Side-chain recognition between a minibinder and a putative bacterial methyltransferase

Target sequence: MAPALDGVIDKLTVGGRVADVGCGHGASTVLMAQAFPHSQFVGIDYHGPSIETARERAAKAGVSNASFEVAEATSYGGGDYDLIAFFDCLHDMADPSGAARHARAALKPDGRCMLVEPFAGDQTTENLNPVGRLWYAASTMICVPVSLARGGPALGAQAGEQALRKVMVDDGGFTTFRRATETPFNLIFEARP

Starting design: MAITDEELEKRYAKAIREAKDSKQFYKAISQFNVMMNLFDELNGDDEKLLEMMDKELDKILNQ

Co-folded model of the target and the binder:
């Protein structure tokens, strides 16, 4: 029996293409490149100095299957991606709908986007566990001030999911959007063309 | 027990390579991303942060 070809792990094991949009200093890009030596990873960030740091990280790690591009999320190169990841970045963008449209066009028909967003729950419910409360506080001290400085929205989890669905489905043309999973730190969404 | 950042990176790389499904893959890579961004902004080895990352990976792998 052939393995499931639409599984992200199977695709990356055999050889796939991944874009890491908003890659920052490249930690996730390099980690994935180490884990999947037959796949190609492209880290994309608007911030030139961050990309320089990411290239240094890749060189230090000895990976040759990760490359980095200074570009906007609406215009990076390449295509036929099996996975496009947005780590804590889509809600920060000046044009999230444009980023979604570009990602939709850059994906293979059987590809997907992974969207990682801050875990933010209603404090009057059971949405936060003790570890999540600690990481939410740390994120607020570090991640939320950065988001506000860049003009990004600071939304609650439910409002954020509705806004992300509009961005990905209504504006971006993705056909599915679902909450795939979560950690104490993040809500993780998946969108398919 | 002190785990180094290099040992932790190898453990996370193995976890995502051998993930049993996309949920486990998504959890592990997203957790690594958040923790490394926090680690980078704190500009240093934080043994407690590394130990927390290791424990949280155990939870992901046991789900």
């Amino acid at each position: 029996m052939a393995p499931a070809l639409d599984g992200v792990i199977d695709k990356l094991t055999v050889g796939g293409r991944v874009a890491d949009v908003g890659c920052g200093h490249g930690a996730s890009t390099v980690l994935m490149a180490q884990a999947f030596p037959h796949s190609q990873f492209v880290g994309i960030d608007y911030h030139g100095p961050s990309i320089e740091t990411a290239r240094e990280r890749a060189a230090k790690a000895g990976v040759s299957n990760a490359s980095f591009e200074v570009a906007e999320a609406t215009s990076y190169g390449g295509g036929d991606y099996d996975l496009i990841a947005f780590f804590d970045c889509l809600h920060d963008m000046a044009d999230p709908s444009g980023a979604a449209r570009h990602a939709r066009a850059a994906l293979k028909p059987d590809g997907r986007c992974m969207l990682v967003e801050p875990f933010a729950g209603d404090q009057t419910t059971e949405n936060l566990n003790p570890v999540g409360r600690l990481w939410y506080a740390a994120s607020t001290m570090i991640c939320v001030p950065v988001s506000l400085a860049r003009g990004g929205p600071a939304l609650g989890a439910q409002a954020g999911e509705q806004a992300l669905r509009k961005v990905m489905v209504d504006d971006g043309g993705f056909t599915t959007f679902r909450r795939a999973t979560e950690t104490p730190f993040n809500l993780i969404f998946e969108a398919r063309p | 027990m002190a785990i180094t950042d290099e040992e932790l990176e190898k453990r996370y790389a193995k976890a995502i390579r051998e993930a049993k499904d996309s949920k486990q893959f998504y959890k592990a890579i997203s957790q690594f991303n958040v923790m490394m961004n926090l680690f980078d902004e704190l500009n240093g080895d934080d043994e407690k942060l590394l130990e927390m990352m290791d424990k949280e990976l155990d939870k992901i792998l046991n789900q």

The starting design, a helical binder of 63 residues, laid its first helix against Leu31 and Ala35 of the target, a putative bacterial methyltransferase. Its second helix crossed a largely nonpolar surface including target Met32, Phe87, Met114 and Ile188, with a salt bridge to target Arg57 at the edge. All structures and effects described here were computed, not measured.

Round 1. In S22K+I29A+L38A, binder Ile29 had rested on target Ser28, Met32, Phe87 and Met114, while Ser22 and Leu38 had been peripheral. The variant was predicted to be a weaker binder than the starting design. Lys22 paired with target Asp6 and Glu190 but lay near several arginines, and Ala29 scarcely reached the surface. Lost nonpolar packing may have outweighed the new salt bridges.

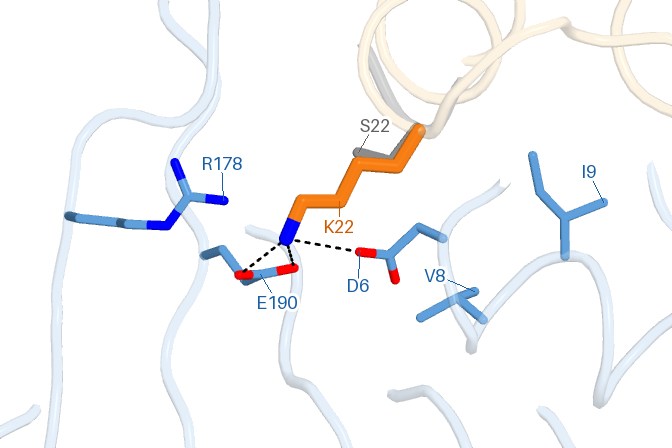
S22K near target Asp6 and Glu190, with the old side chain gray, the new one orange and target residues blue. Here and below, any dashes link polar atoms that lie close in one sampled model; a bond that most other predictions lack is treated as absent in the text.

Round 2. S22Y+D40K replaced a serine that grazed target Val8 and the aspartate paired with target Arg57. With these substitutions, the modelled binder appeared to bind less tightly. Tyr22 hydrogen-bonded to target Arg178, but Lys40 forfeited the salt bridge. Although other binder acids took up Arg57, a positive charge probably suited this spot poorly.

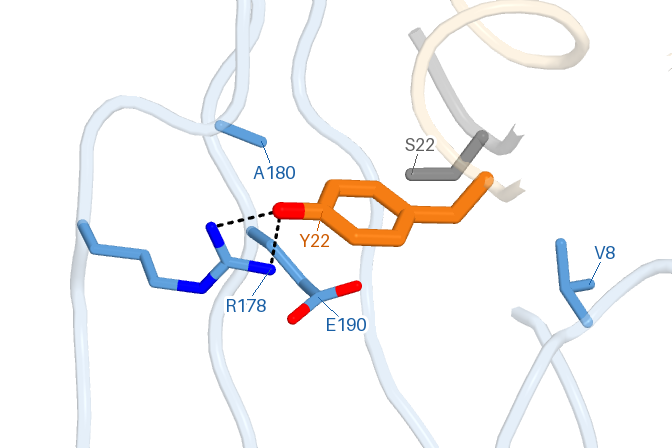
S22Y with target Val8, Arg178 and Ala180.

Round 3. D5E+F32Y changed Asp5, which had no lasting contact, and Phe32, which lay on target Ala27 and Leu31. The variant was expected to surpass the starting design in binding, and became the working design. Tyr32 kept the same partners and Glu5 only brushed target Arg57, so the contacts left the gain unexplained.

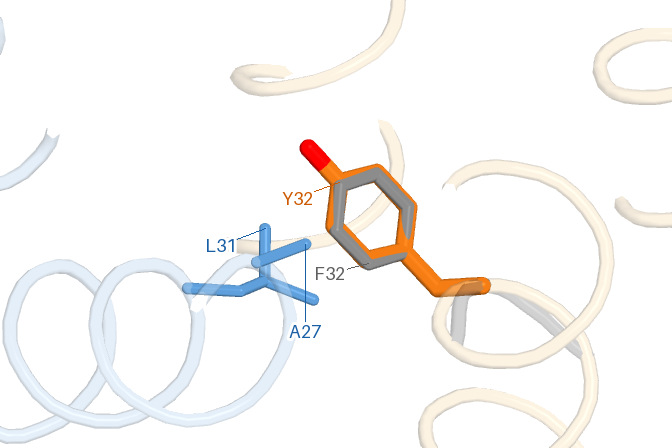
F32Y with target Ala27 and Leu31.

Round 4. In S22T+L42E+E56L, Ser22 had skimmed the target's N-terminal residues, Glu56 had grazed target Pro184, and Leu42 had no steady partner. The variant was a weaker predicted binder than the working design. Thr22 hydrogen-bonded to target Asp6 and Val8, and Leu56 reached target Leu134. However, the binder shifted and lost its polar links to target Ser28 and Arg57, a plausible cost.

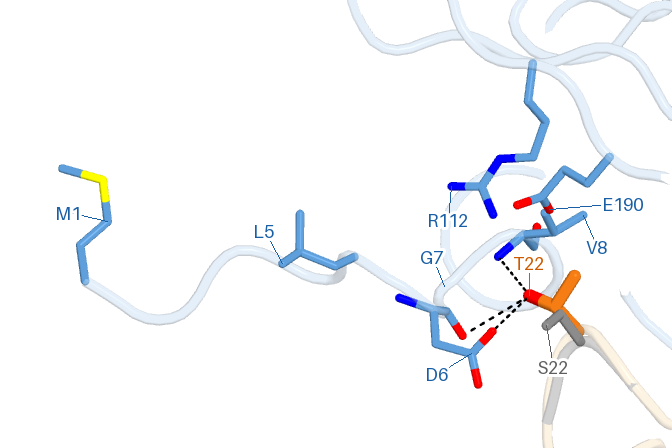
S22T with target Asp6, Gly7 and Val8.

Round 5. A13I+Y26E+D40F altered Ala13, against target Leu31 and Ala35; Tyr26, against target Met114, Ala180 and Ile188 and hydrogen-bonded to Glu190; and the salt-bridging Asp40. The modelled binder appeared to hold about as tightly, and the working design stood. Ile13 added target Gln34 and Phe40 lay on target His25. This packing perhaps offset the lost bridge and Glu26's proximity to the like-charged target Glu190.

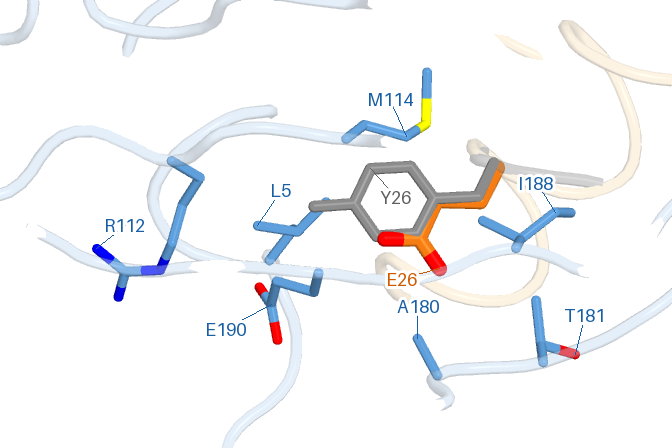
Y26E with target Met114, Ile188 and Glu190.

Round 6. Y26L+I29L+M35F changed Tyr26 and Ile29, which both touched target Met114, and Met35, which lay on target Phe185. The variant was expected to outdo the working design, and replaced it. Leu26 gave up target Glu190 but reached Leu5 and Thr181, Leu29 retained target Met32, Phe87 and Met114, and Phe35 spanned target Val131 and Phe185. A closer nonpolar fit was the likely reason, though no substitution could be credited alone.

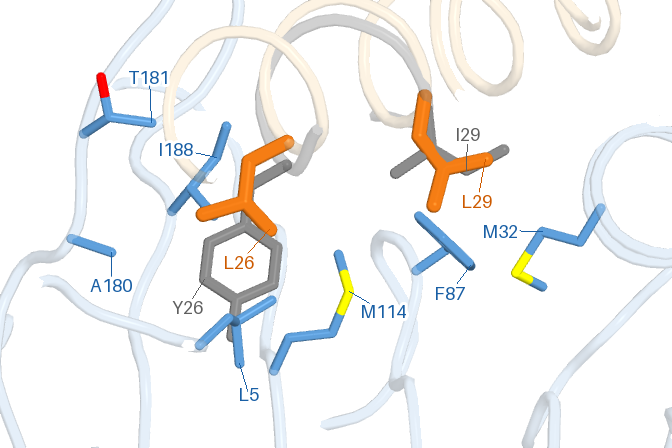
Y26L+I29L with target Leu5, Met32, Phe87, Met114 and Ile188.

Round 7. In L26V+Y32F+L49I, Leu26 had contacted target Leu5, Met114, Thr181 and Ile188, Tyr32 had covered target Ala27 and Leu31, and Leu49 had no regular contact. Set against the working design, the variant was a weaker binder by prediction. Phe32 kept its partners and Ile49 brushed target Leu134, but Val26 lost target Leu5 and Thr181, suggesting insufficient reach.

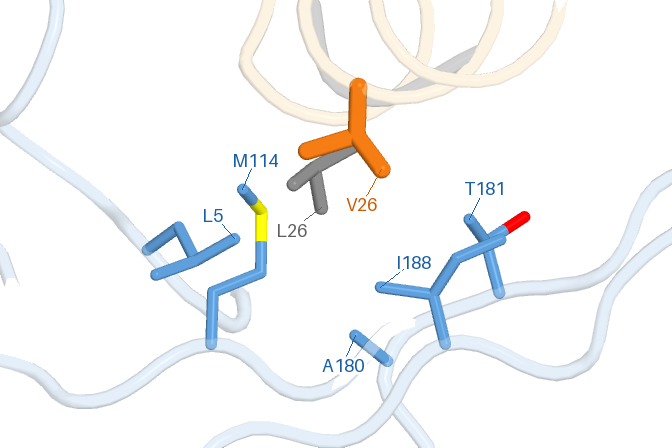
L26V with target Leu5, Met114, Thr181 and Ile188.

Round 8. E9S+L26Y removed the glutamate hydrogen-bonded to target Gln34 and the leucine beside target Leu5 and Met114. Computed binding appeared about as tight, and the working design was kept. Ser9 made only glancing contact, while Tyr26 regained target Ala180 and the hydrogen bond to Glu190. Position 26 evidently accommodated either residue, unless the two changes cancelled.

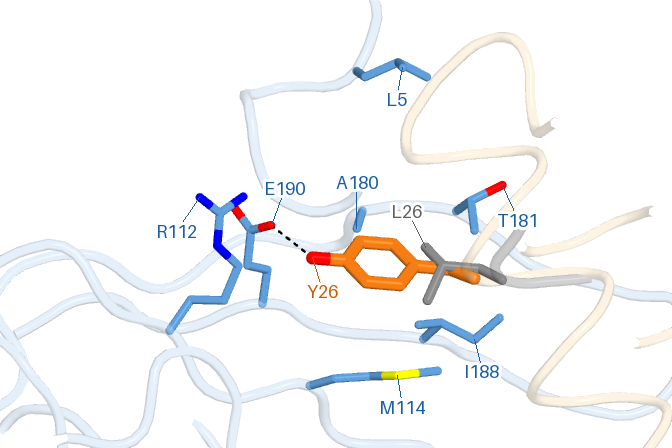
L26Y with target Leu5, Met114, Ala180 and Glu190.

Round 9. In K27S+D40E+E56R, Lys27 had lain along target Thr181 and Thr183, Asp40 had engaged target His25 and Arg57, and Glu56 had grazed target Asn129. The variant was expected to fall short of the working design in binding. Glu40 preserved both polar links and Arg56 remained marginal, so the packing lost with the short Ser27 was a plausible cause.

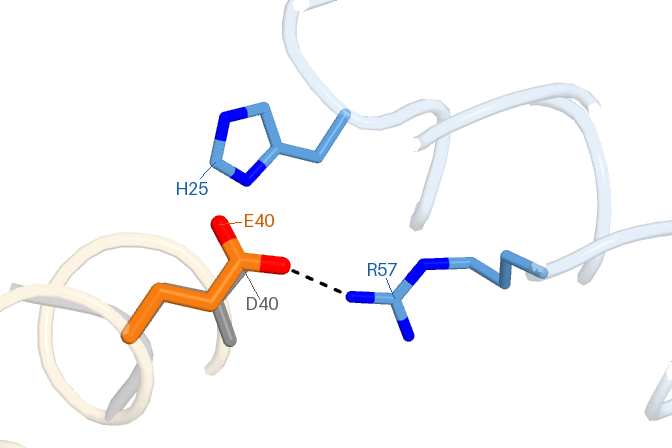
D40E with target His25 and Arg57, the old binder laid onto the new pose.

Round 10. D21W+F35L replaced a loop aspartate that brushed target Ile9 and the ring spanning target Val131 and Phe185. The variant was predicted to be a far weaker binder. Trp21 added little, Leu35 found no steady partner, and the pose moved. The aromatic ring had probably helped to seat the second helix.

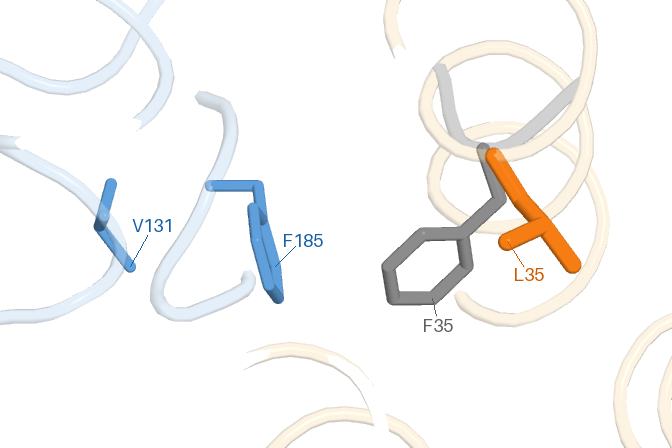
F35L with target Val131 and Phe185.

Round 11. A19M+L29V+L49N changed Leu29, on target Met32, Phe87 and Met114, along with the marginal Ala19 and the unengaged Leu49. The modelled binder appeared to bind less tightly. Met19 and Asn49 added no firm contact, and Val29 no longer reached target Met114. Like alanine earlier, valine seemed too small here.

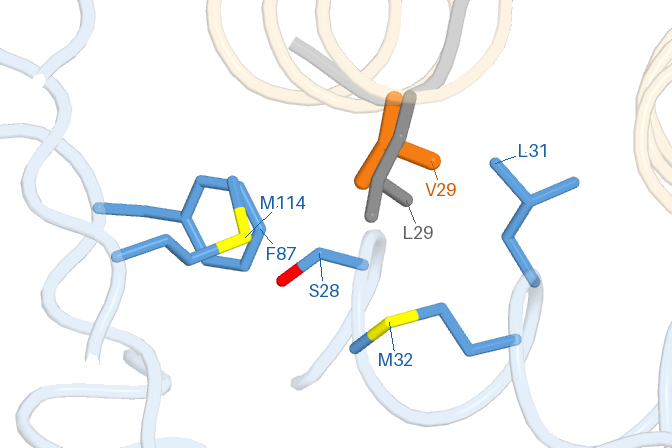
L29V with target Met32, Phe87 and Met114.

Round 12. In I16Q+A19R+D21E, Ile16 had nestled among target Leu31, Met32, Ala35 and Phe36, while Ala19 and Asp21 had just touched target Ile9. Binding was expected to fall far short of the working design's. No reliable pose emerged, so new contacts could not be assigned. Placing a polar amide in a nonpolar patch was a likely liability.

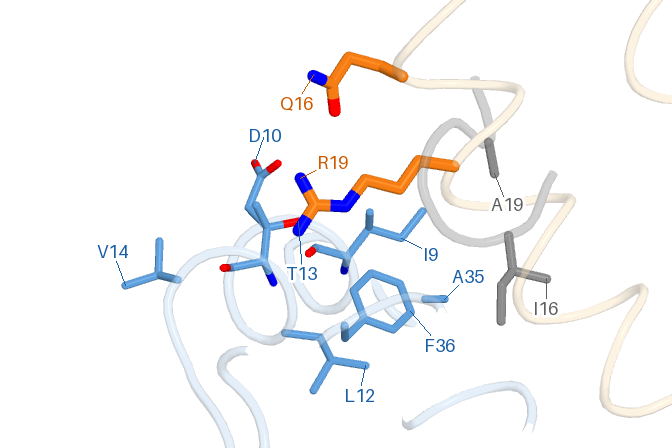
I16Q+A19R near target Ile9, Ala35 and Phe36, the variant laid onto the earlier design's pose.

Round 13. L26I+L29F+V34S altered the leucines sharing target Met114 and the valine on target Trp135. The variant was a much weaker predicted binder. Ile26 lost target Met114, Phe29 added target Ser28, and Ser34 hydrogen-bonded to target Asn186. The contacts did not explain so large a drop, though ring bulk or altered branching may have spoiled the fit.

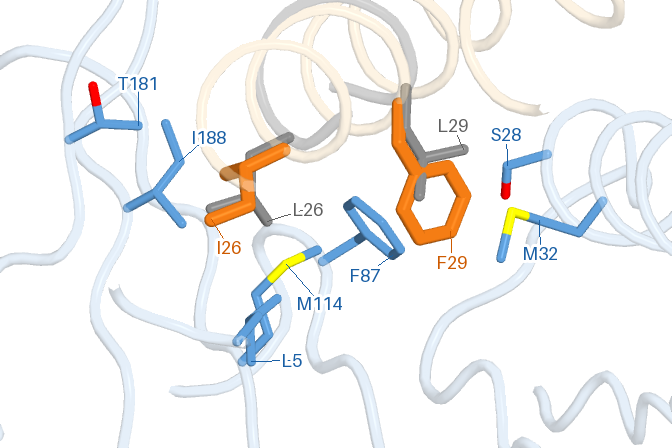
L26I+L29F with target Leu5, Ser28, Phe87 and Met114.

Round 14. Y12M+I16V changed two first-helix residues: Tyr12, on target Leu31, and Ile16, which also reached target Met32, Ala35 and Phe36. The modelled binder appeared to bind far less tightly. Met12 lost steady contact, Val16 kept only target Leu31, and the pose shifted. The smaller side chains probably loosened this helix's hold.

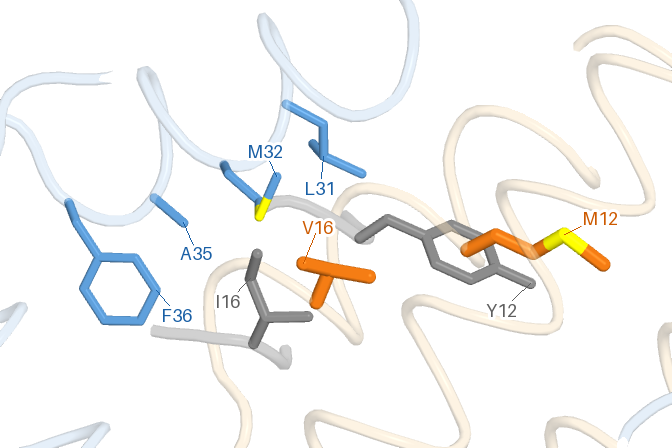
I16V+Y12M with target Leu31, Met32, Ala35 and Phe36.

Round 15. In Y12L+L29F+L38V, Tyr12 had covered target Leu31, Leu29 had sat against target Met32, Phe87 and Met114, and Leu38 had skimmed target Val131 and Leu134. The variant was expected to trail the working design by a wide margin. Phe29 again added target Ser28 and Val38 settled on target Leu134, but Leu12 disengaged and the binder moved. Losing one ring and introducing another may both have hurt.

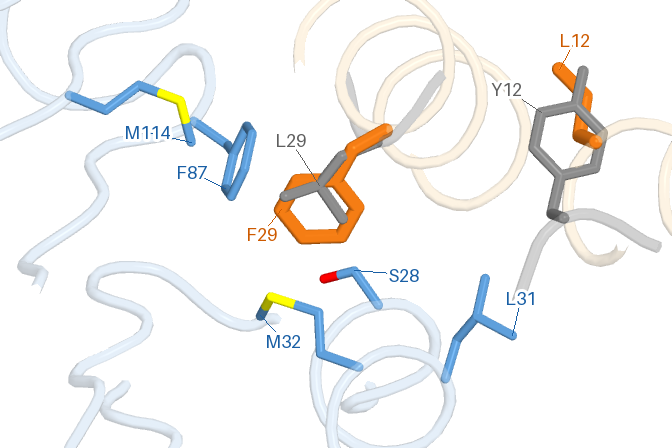
L29F+Y12L with target Ser28, Leu31, Met32 and Phe87.

Round 16. F25K+M36E replaced the ring among target Leu5, Ile9 and Phe36 and the methionine on target Ala27. The variant was a far weaker binder by prediction. Glu36 gained a salt bridge to target Arg57, but Lys25 retained only target Ile9. The new ion pair apparently could not repay putting a charge in a hydrophobic site.

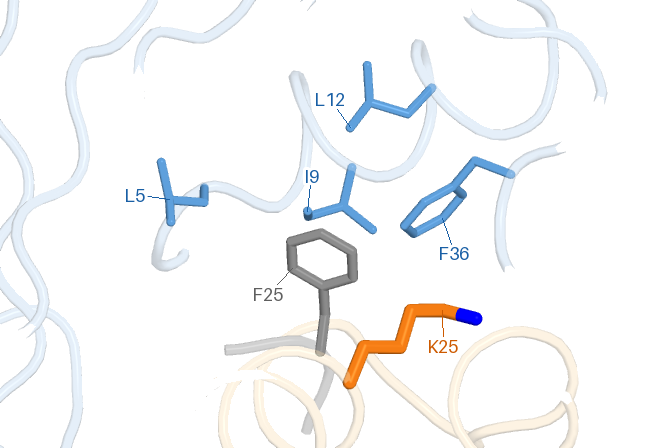
F25K with target Leu5, Ile9 and Phe36.

The best design was that of round 6, carrying D5E+Y26L+I29L+F32Y+M35F. It had a confidently modelled interface and was predicted to bind far better than the starting design.

Final design: MAITEEELEKRYAKAIREAKDSKQFLKALSQYNVFMNLFDELNGDDEKLLEMMDKELDKILNQ

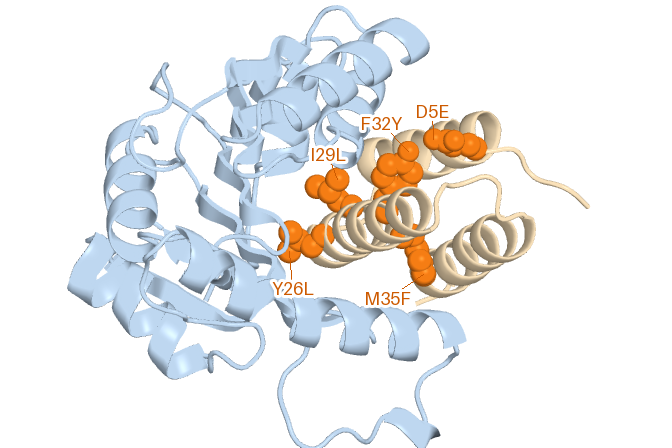
The final complex, with the target pale blue, the binder pale orange and side chains differing from the start as orange spheres.

Since substitutions always came in groups, preferences at single positions remain inferences. The predictions favor a well-fitted nonpolar core: binder Tyr12 and Ile16 over the target's Leu31 patch, Phe25 against target Leu5, Ile9 and Phe36, Leu29 against target Met32, Phe87 and Met114, and Phe35 across target Val131 and Phe185. They also favor leucine or tyrosine at binder position 26, tyrosine at 32 and a long side chain at 27. Asp40 suited target His25 and Arg57, though one variant with phenylalanine there held level.

The predictions disfavor shrinking the core residues, placing polar or charged groups at 16 or 25, phenylalanine at 29, valine or isoleucine at 26, and lysine at 40. New polar contacts at the rim, including those from position 22, did not rescue variants that had lost contacts elsewhere.